The target is an ABM domain-containing protein from Erysipelotrichales; the sequence shown may be one domain of it.

Target sequence: MYIVLVKNKVNQSKKTEYMRDSQLFAEEMKEVAGCKDTYVLTSADYEDVIVNVEVWESKYVYEQYDGHVFLKYKEKLKSNFISNTIETYTL

The binder is a nanobody, and its starting sequence is: QVQLVESGGGLVQPGRSLRLSCAASGYNLNIYNVAWYRQAPGKQRELVASISMLDTTNYADSVKGRFTISRDNGKNTVYLQMNSLKPEDTAVYYCNVDGKQYWGQGTQVTVSS

Backbone model:
Amino acid sequence: MYIVLVKNKVNQSKKTEYMRDSQLFAEEMKEVAGCKDTYVLTSADYEDVIVNVEVWESKYVYEQYDGHVFLKYKEKLKSNFISNTIETYTL
Amino acid sequence: QVQLVESGGGLVQPGRSLRLSCAASGYNLNIYNVAWYRQAPGKQRELVASISMLDTTNYADSVKGRFTISRDNGKNTVYLQMNSLKPEDTAVYYCNVDGKQYWGQGTQVTVSS
Repeated sequence: MYIVLVKNKVNQSKKTEYMRDSQLFAEEMKEVAGCKDTYVLTSADYEDVIVNVEVWESKYVYEQYDGHVFLKYKEKLKSNFISNTIETYTL
Repeated sequence: QVQLVESGGGLVQPGRSLRLSCAASGYNLNIYNVAWYRQAPGKQRELVASISMLDTTNYADSVKGRFTISRDNGKNTVYLQMNSLKPEDTAVYYCNVDGKQYWGQGTQVTVSS
């Protein structure tokens, strides 16, 4: 399995809206072939951090994904977003 | 390691423009953070411009207002438009994905009269 953590720094005044849109995005990602599960996490330590977790069958399947769900939600997420980092893990 | 292909460099006169391209085969750049770095001889590699997966952009002070980073969704490519080039912009330019150690060969930009 291949796990992708996207750690998002968000505008704190817009965190509720970002959280709602992230949850919709994550739910739709569960329908993507080879995406086994998703989670939307709030940071225990930082109020302005929301983490999207994606669990994929493999690195190859993740890398071949065309991004169509992300592109659908991109404009909604953009207005509340500051920056992110991406970390990847194998299981 | 992921390999990236930079292109579009060359020798140009001061005040001219170049457009650099960053392409990757086998995966979708449109869902990654991408950055351009440059390295001049005898200097450390420095960040020039970045574009997040949500299209927020950032620029080094030395290039702000002259350089523009962008994506082409249909071509799986990230660009660096370099206008009003100066001799101090002379360097090898590299693109990088998500801040990881994915470096290509780079593309040489030389600005000289």

No binding was measured here: the structures and the effects described are all computed predictions.

The first change is T56V. The effect of T56V on binding, judged against the parent sequence, is predicted to be neutral. Residues are counted straight along the chain shown, which puts T56 in the second binding loop, CDR2. In the parent, T56 rests against F81 of the target, and V56 does the same. The binder's I31 also picks up a contact with the target's L71, but this brings no predicted gain. Threonine and valine are close in size, which probably explains why the swap is tolerated. The parent sequence stays as it was.

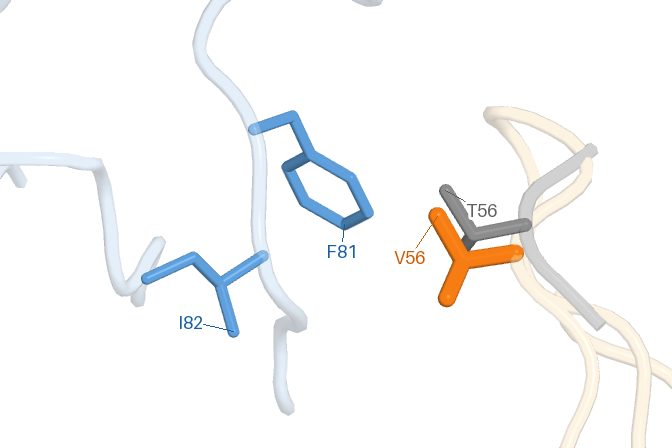
Close-up of T56V, with the old side chain in gray, the new one in orange and the target's F81 and I82 in blue. Dashes in these pictures mark polar contacts in a single prediction; the discussion ignores those that don't recur across predictions.

Next comes Y27D, in the first binding loop, CDR1. Y27D within the binding region of the binder is predicted to disfavor binding to the target. Y27 lies against the target's E63. D27 still touches E63, but now one negative charge sits near another, and repulsion between them is a likely reason for the loss. The backbone hydrogen bond from the binder's G26 to the target's Q64 disappears as well. The change is dropped, and the parent is still the starting sequence.

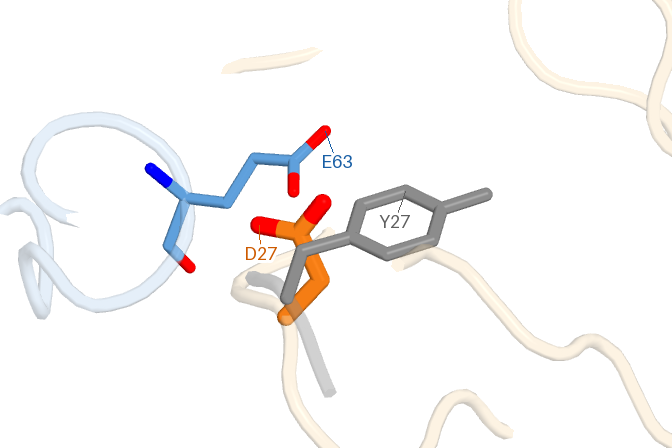
Close-up of Y27D beside the target's E63.

The third mutant carries D55S, in CDR2. The D55S mutant should, by prediction, bind the target less avidly than the parent sequence. D55 packs against the target's K74 and forms a salt bridge with it, negative charge to positive. S55 is smaller and uncharged; it keeps a hydrogen bond to K74 but cannot keep the salt bridge. The lost charge pairing probably accounts for the weaker prediction. D55 is retained in the parent.

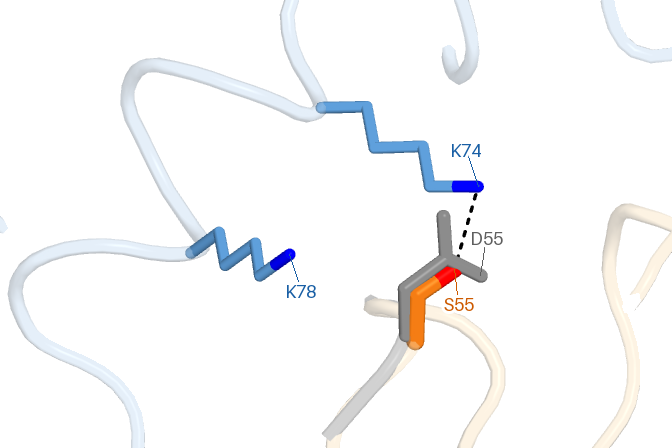
Close-up of D55S with the target's K74 and K78.

Two CDR1 changes now come together, I31Y + N33Q. Predicted binding by the I31Y + N33Q mutant trails that of the parent sequence by a wide margin. In the parent, I31 sits against the target's F70, while the N33 side chain hydrogen-bonds to N84 of the target, both to its side chain and to its backbone. For the mutant, the model finds no placement it can trust, so there are no new contacts to interpret. Both replacements are larger than the residues they replace, and poor fit is a possible reason, but the pair does not show which change does the damage. Neither is carried forward.

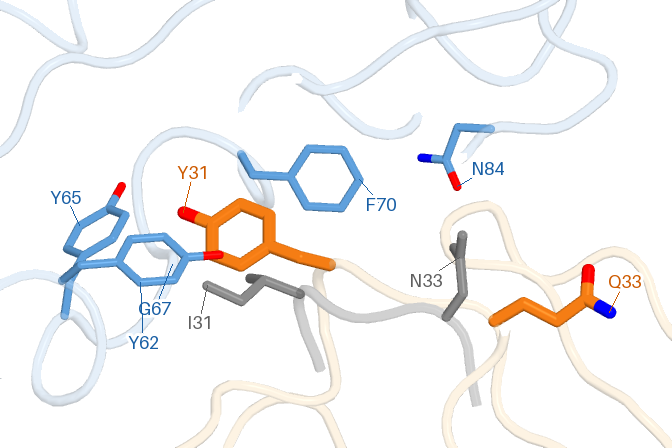
Close-up of I31Y + N33Q, with the target's Y62, Y65, G67, F70 and N84.

The next pair is L54I + D55S, two neighbors in CDR2. With L54I + D55S in place, predicted binding to the target is much weaker than for the parent sequence. L54 touches five target residues, F70, K74, L77, K78 and F81, more than any other binder side chain in the parent. D55 holds its salt bridge to the target's K74. The mutant's pose is too uncertain to say what replaces these contacts. D55S alone is already predicted to be harmful, though less severely, so L54I may add to the loss; it has not been tested by itself. The parent is unchanged.

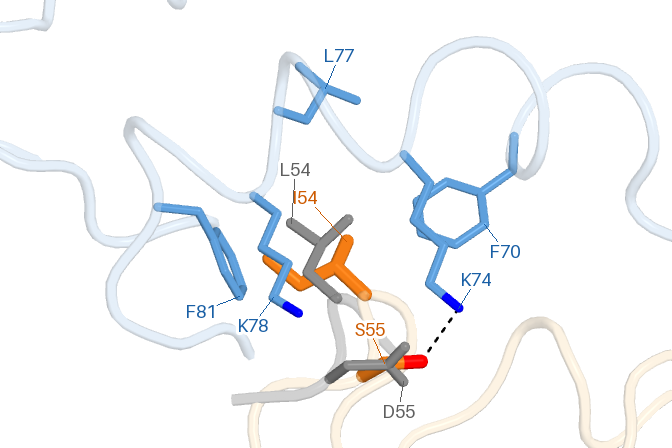
Close-up of L54I + D55S around the target's F70, K74, L77, K78 and F81.

Position 54 returns in another pair, N33Y + L54F, which joins a CDR1 change to a CDR2 change. Judged against the parent sequence, the N33Y + L54F mutant's predicted hold on the target is far looser. N33 gives up its hydrogen bonds to the target's N84, and L54 is exchanged for a larger, aromatic side chain on the patch lined by the target's F70, K74, L77, K78 and F81. Again the model settles on no reliable arrangement, so the contacts do not explain the result, and this mutant alone cannot divide the blame. The parent keeps both N33 and L54.

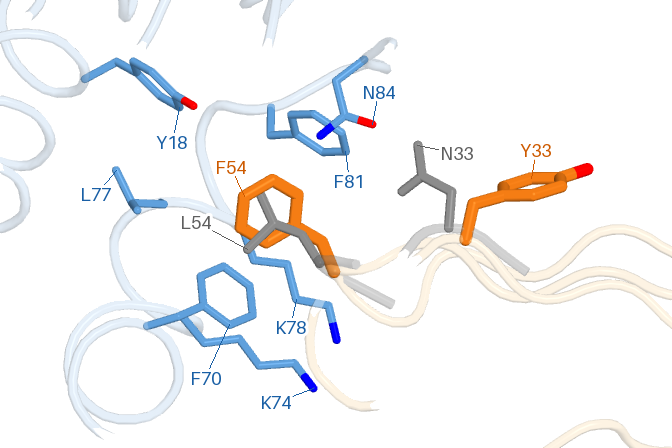
Close-up of N33Y + L54F, with the target's Y18, F70, K74, L77, K78, F81 and N84.

Attention moves to the third binding loop, CDR3, with Y102W. The effect of Y102W on binding, judged against the parent sequence, is predicted to be neutral. In this parent, Y102 has only a marginal contact with the target's K59. W102, a larger aromatic residue, lies against the target's E63 instead. The extra contact earns no predicted advantage, a useful reminder that more contact is not automatically better binding. Y102 stays in the parent.

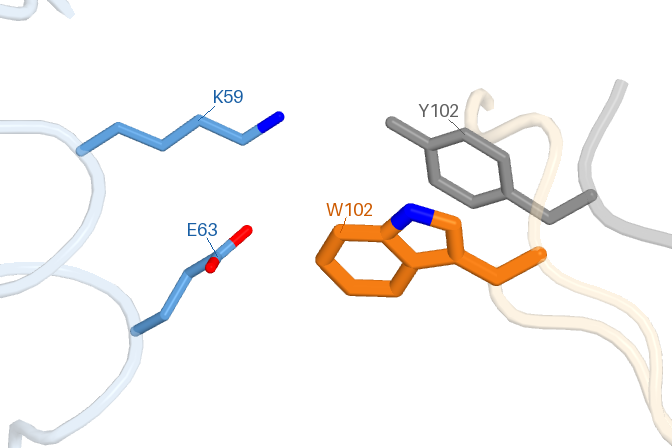
Close-up of Y102W with the target's K59 and E63.

The following mutant is L54R. L54R within the binding region of the binder is predicted to disfavor binding to the target strongly. L54 is a nonpolar side chain among the target's F70, L77 and F81, with K74 and K78 beside them. Arginine brings a positive charge to a site that already holds two lysines, so repulsion, together with the loss of a nonpolar side chain, is a reasonable inference. The model gives no dependable pose in which to check it. The parent keeps L54.

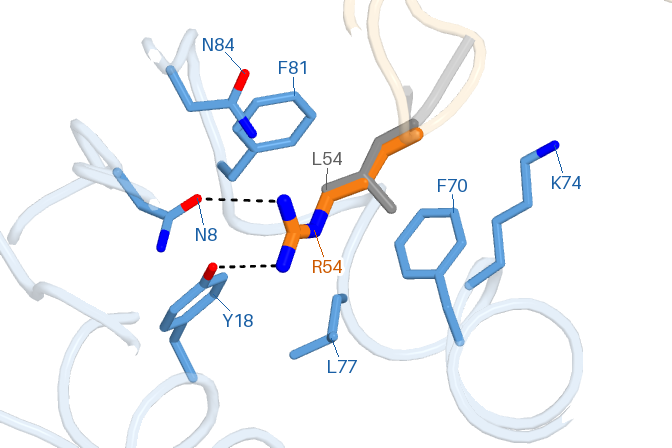
Close-up of L54R, with the target's N8, Y18, F70, K74, L77, F81 and N84.

N30S is a CDR1 change at the margin of the interface. The N30S mutant should, by prediction, bind the target just as the parent sequence does. N30 makes only slight contact with the target's F70, and S30 makes similarly slight contact with F70 and L71. One small polar residue replaces another where little is at stake, which fits the flat result. The parent is not updated.

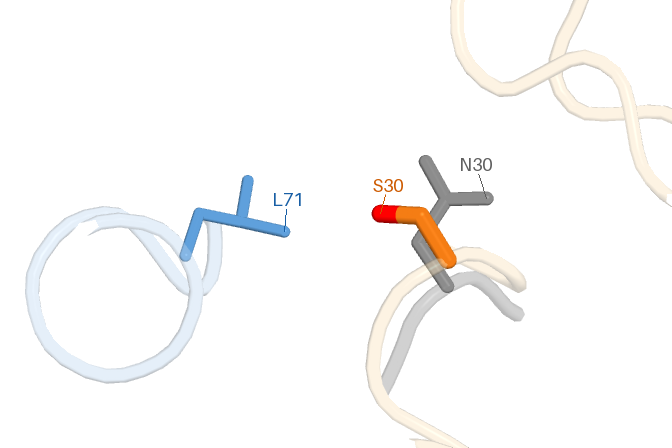
Close-up of N30S near the target's L71.

The next mutant combines Y27M in CDR1 with D55Y in CDR2. Predicted binding by the Y27M + D55Y mutant trails that of the parent sequence. Y27 starts against the target's E63, and D55 starts in its salt bridge with the target's K74. No trustworthy pose shows where M27 and Y55 go. Tyrosine lacks the negative charge of aspartate, so losing the K74 salt bridge is a plausible contributor, in line with D55S. What Y27M does on its own remains open. Both changes are set aside.

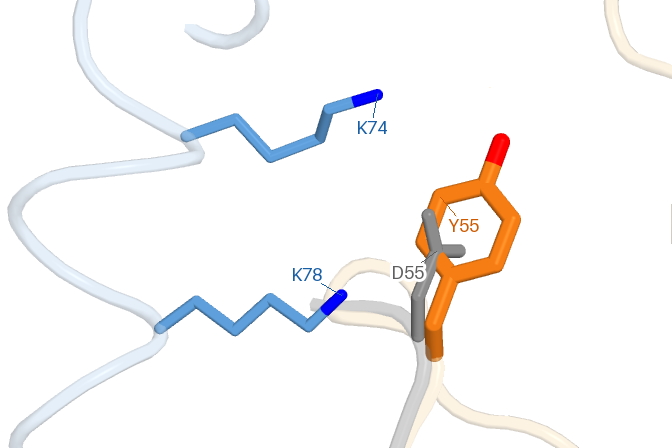
Close-up of D55Y with the target's K74 and K78.

N33G tests position 33 alone. With N33G in place, predicted binding to the target is weaker than for the parent sequence. Glycine has no side chain to take over the hydrogen bonds that N33 makes to the target's N84, and G33 has no lasting contact with the target at all. The hydrogen bond from the binder's G26 backbone to the target's Q64 is lost too. The missing side chain is the likeliest cause. N33 stays in the parent.

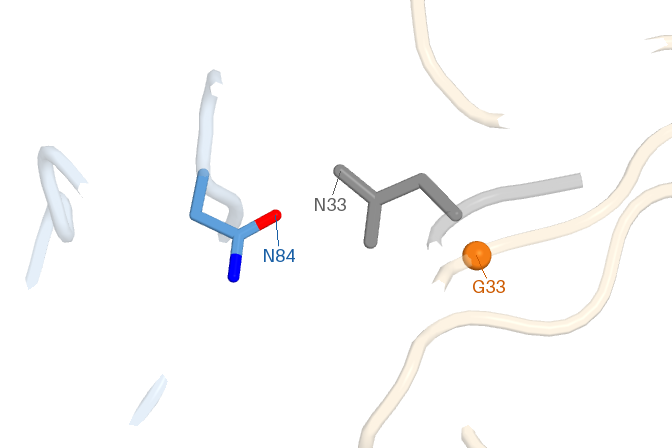
Close-up of N33G beside the target's N84.

L54F now appears by itself. Judged against the parent sequence, the L54F mutant's predicted hold on the target is firmer. F54 covers the same five target residues as L54, namely F70, K74, L77, K78 and F81, and its backbone adds a hydrogen bond to K78. The binder's I31 gains contact with the target's L71, and the binder's R71 no longer sits near K74, a lysine of like charge. A larger nonpolar side chain probably suits this largely nonpolar patch. The result also sheds light on N33Y + L54F: since L54F alone is favorable in the same background, N33Y is the likelier source of that pair's trouble. L54F is carried forward, and the parent sequence now contains F54.

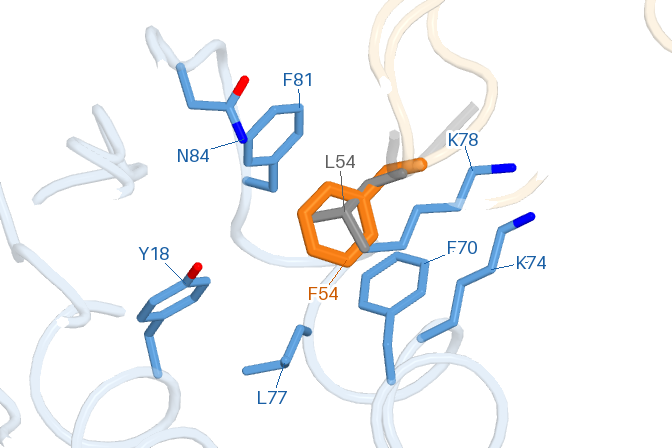
Close-up of L54F, with the target's Y18, F70, K74, L77, K78, F81 and N84.

Back in CDR3, the change is Y102F. The effect of Y102F on binding, judged against the new parent sequence, is predicted to be a reduction. In this parent, Y102 hydrogen-bonds to the target's K59 and E63. F102 is nearly the same size but lacks the hydroxyl group, and it keeps no stable contact with the target. The binder's I31 also loses its contacts with the target's G67 and L71. Losing the polar group is the probable reason. Y102W was neutral, but in the earlier parent, where Y102 had no such hydrogen bonds to lose. Y102 is kept.

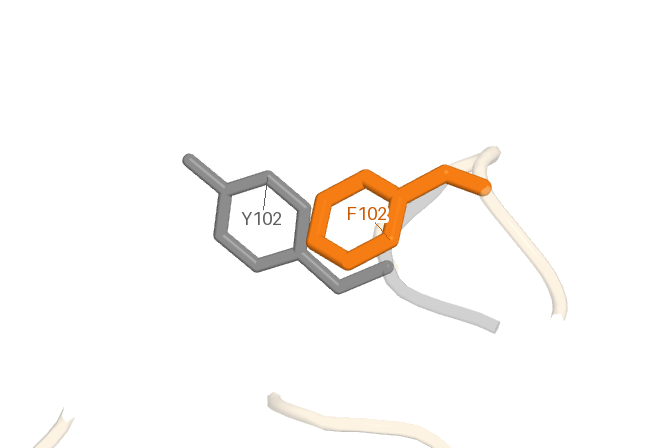
Close-up of Y102F, with the old binder laid onto the new pose and no target residue close enough to be drawn.

F54T revisits the CDR2 position that has just changed. F54T within the binding region of the binder is predicted to disfavor binding to the target by a large margin. F54 spans the target's F70, K74, L77, K78 and F81. Threonine is smaller and more polar, so it probably cannot fill that space or match its nonpolar character. The model offers no firm pose for the mutant, so this rests on chemistry rather than on observed contacts. F54 remains in the parent.

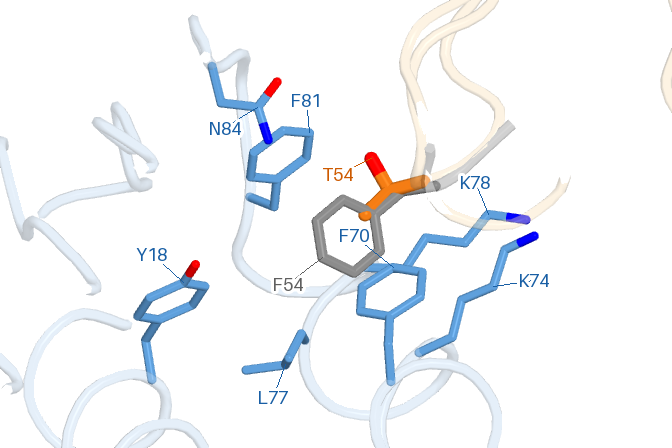
Close-up of F54T, with the target's Y18, F70, K74, L77, K78, F81 and N84.

The next mutant joins Y32R in CDR1 to Q101E in CDR3. The Y32R + Q101E mutant should, by prediction, bind the target more avidly than the parent sequence. Y32 packs against the target's Y62; R32 keeps that contact and adds a side-chain hydrogen bond to the backbone of Y62. Neither Q101 nor E101 has a settled contact with the target here, though the neighboring K100 of the binder now touches the target's T88. The new hydrogen bond may help, but the two changes were not separated, so the gain belongs to the pair. Both are carried forward: the parent now has R32, F54 and E101.

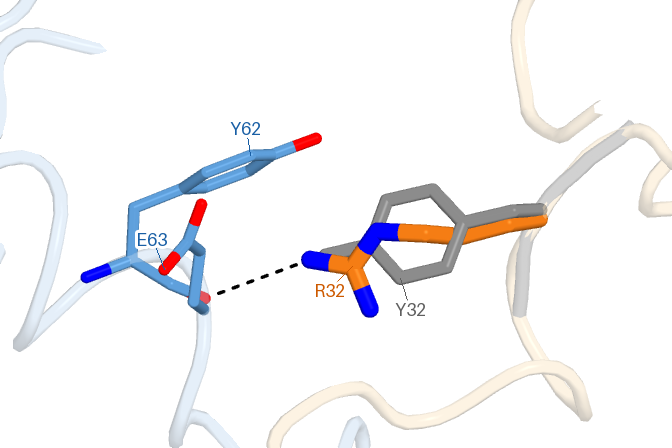
Close-up of Y32R with the target's Y62 and E63.

G26V lies at the start of CDR1. Predicted binding by the G26V mutant resembles that of the parent sequence. G26 contributes a backbone hydrogen bond to the target's Q64. V26 loses it and makes only faint contact with E63 and Q64. The contacts do not fully explain why this costs nothing, but they suggest that the G26 hydrogen bond is not essential in this background. The parent keeps G26.

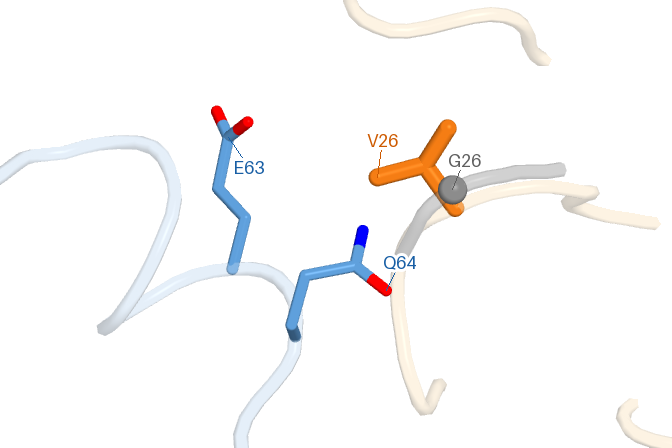
Close-up of G26V with the target's E63 and Q64.

Two CDR2 changes follow, M53Y + T56W. With M53Y + T56W in place, predicted binding to the target is much weaker than for the parent sequence. M53 rests on the target's F70 and T56 on its F81. Both replacements are bulky aromatics, and crowding is a possible cause, but the model yields no pose clear enough to confirm it. T56V was tolerated, so position 56 accepts at least one modest change; whether M53Y, T56W or their combination is at fault cannot be told. The parent is unchanged.

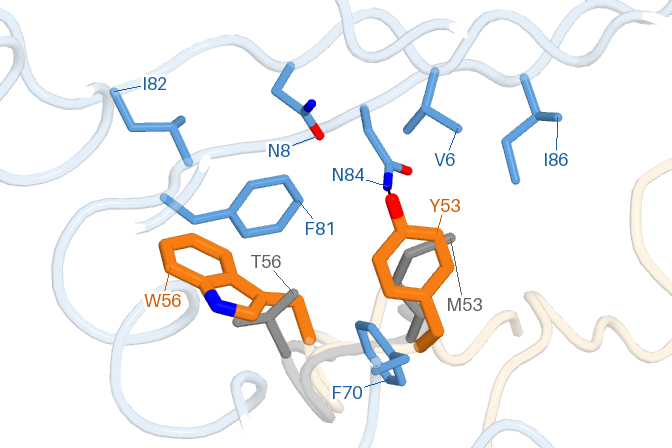
Close-up of M53Y + T56W, with the target's V6, N8, F70, F81, I82, N84 and I86.

The last mutant is Y27L, in CDR1. Judged against the parent sequence, the Y27L mutant's predicted hold on the target is firmer. L27 still lies against the target's E63, as Y27 did. Around it, the binder's E101 forms a salt bridge with the target's K59, although it also sits near the like-charged E63, and Y102 exchanges its hydrogen bond to K59 for packing against E63. Leucine is uncharged, so it avoids the repulsion suspected for Y27D, and the new salt bridge may supply part of the gain. Y27L is carried forward.

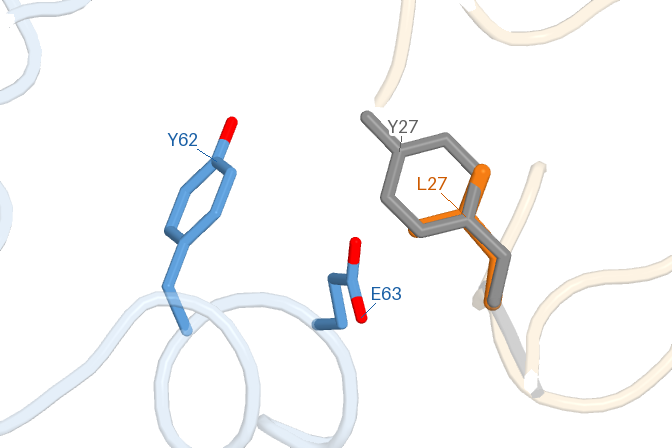
Close-up of Y27L with the target's Y62 and E63.

The best design overall is therefore the one carrying Y27L + Y32R + L54F + Q101E, and its predicted binding is far better than that of the starting sequence. Its sequence is: QVQLVESGGGLVQPGRSLRLSCAASGLNLNIRNVAWYRQAPGKQRELVASISMFDTTNYADSVKGRFTISRDNGKNTVYLQMNSLKPEDTAVYYCNVDGKEYWGQGTQVTVSS

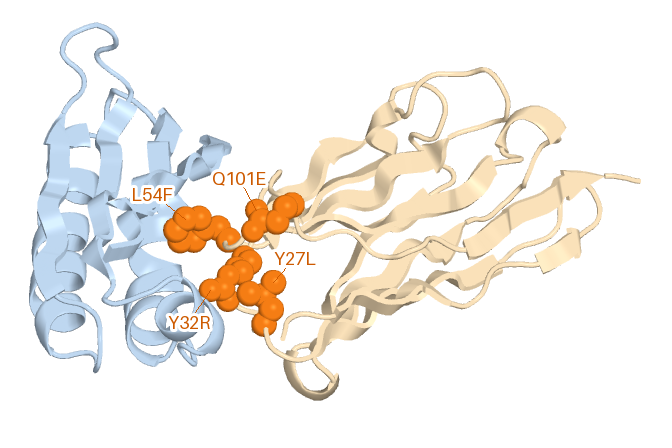
The whole final complex, with the target in pale blue, the binder in pale orange and the side chains that differ from the start shown as orange spheres.

What does this target want from a binder? The predictions favor, first of all, a large nonpolar side chain at position 54, set against the target's F70, K74, L77, K78 and F81. Phenylalanine is preferred to leucine there, while arginine and threonine are strongly disfavored. Isoleucine was tried only alongside D55S, so its own effect is unsettled.

Beside it, the predictions favor an acid at position 55 to pair with the target's K74. Serine is worse even though it keeps a hydrogen bond, and tyrosine appeared only in an unfavorable pair. At position 33 they favor asparagine, whose side chain reaches the target's N84. Glycine is worse, and glutamine and tyrosine occurred only in pairs that did far worse, with tyrosine the more clearly implicated.

Around the target's K59, Y62 and E63, charge needs care. Leucine at position 27 is favored over tyrosine, and aspartate, facing E63, is best avoided. Methionine there is unresolved. Arginine at 32 and glutamate at 101 are favored as a pair, with no verdict on either alone. Tyrosine at 102 is preferred to phenylalanine once its hydroxyl has hydrogen bonds to make; tryptophan was tolerated in the starting background.

Positions 26, 30 and 56 look more forgiving, since valine, serine and valine respectively change little. Bulky aromatics at 53 and 56 together are best avoided, as is the I31Y + N33Q pair, though neither result identifies a single culprit. Overall, the predictions favor filling the nonpolar patch, matching charges around it, and keeping the polar side chains that already have a partner on the target.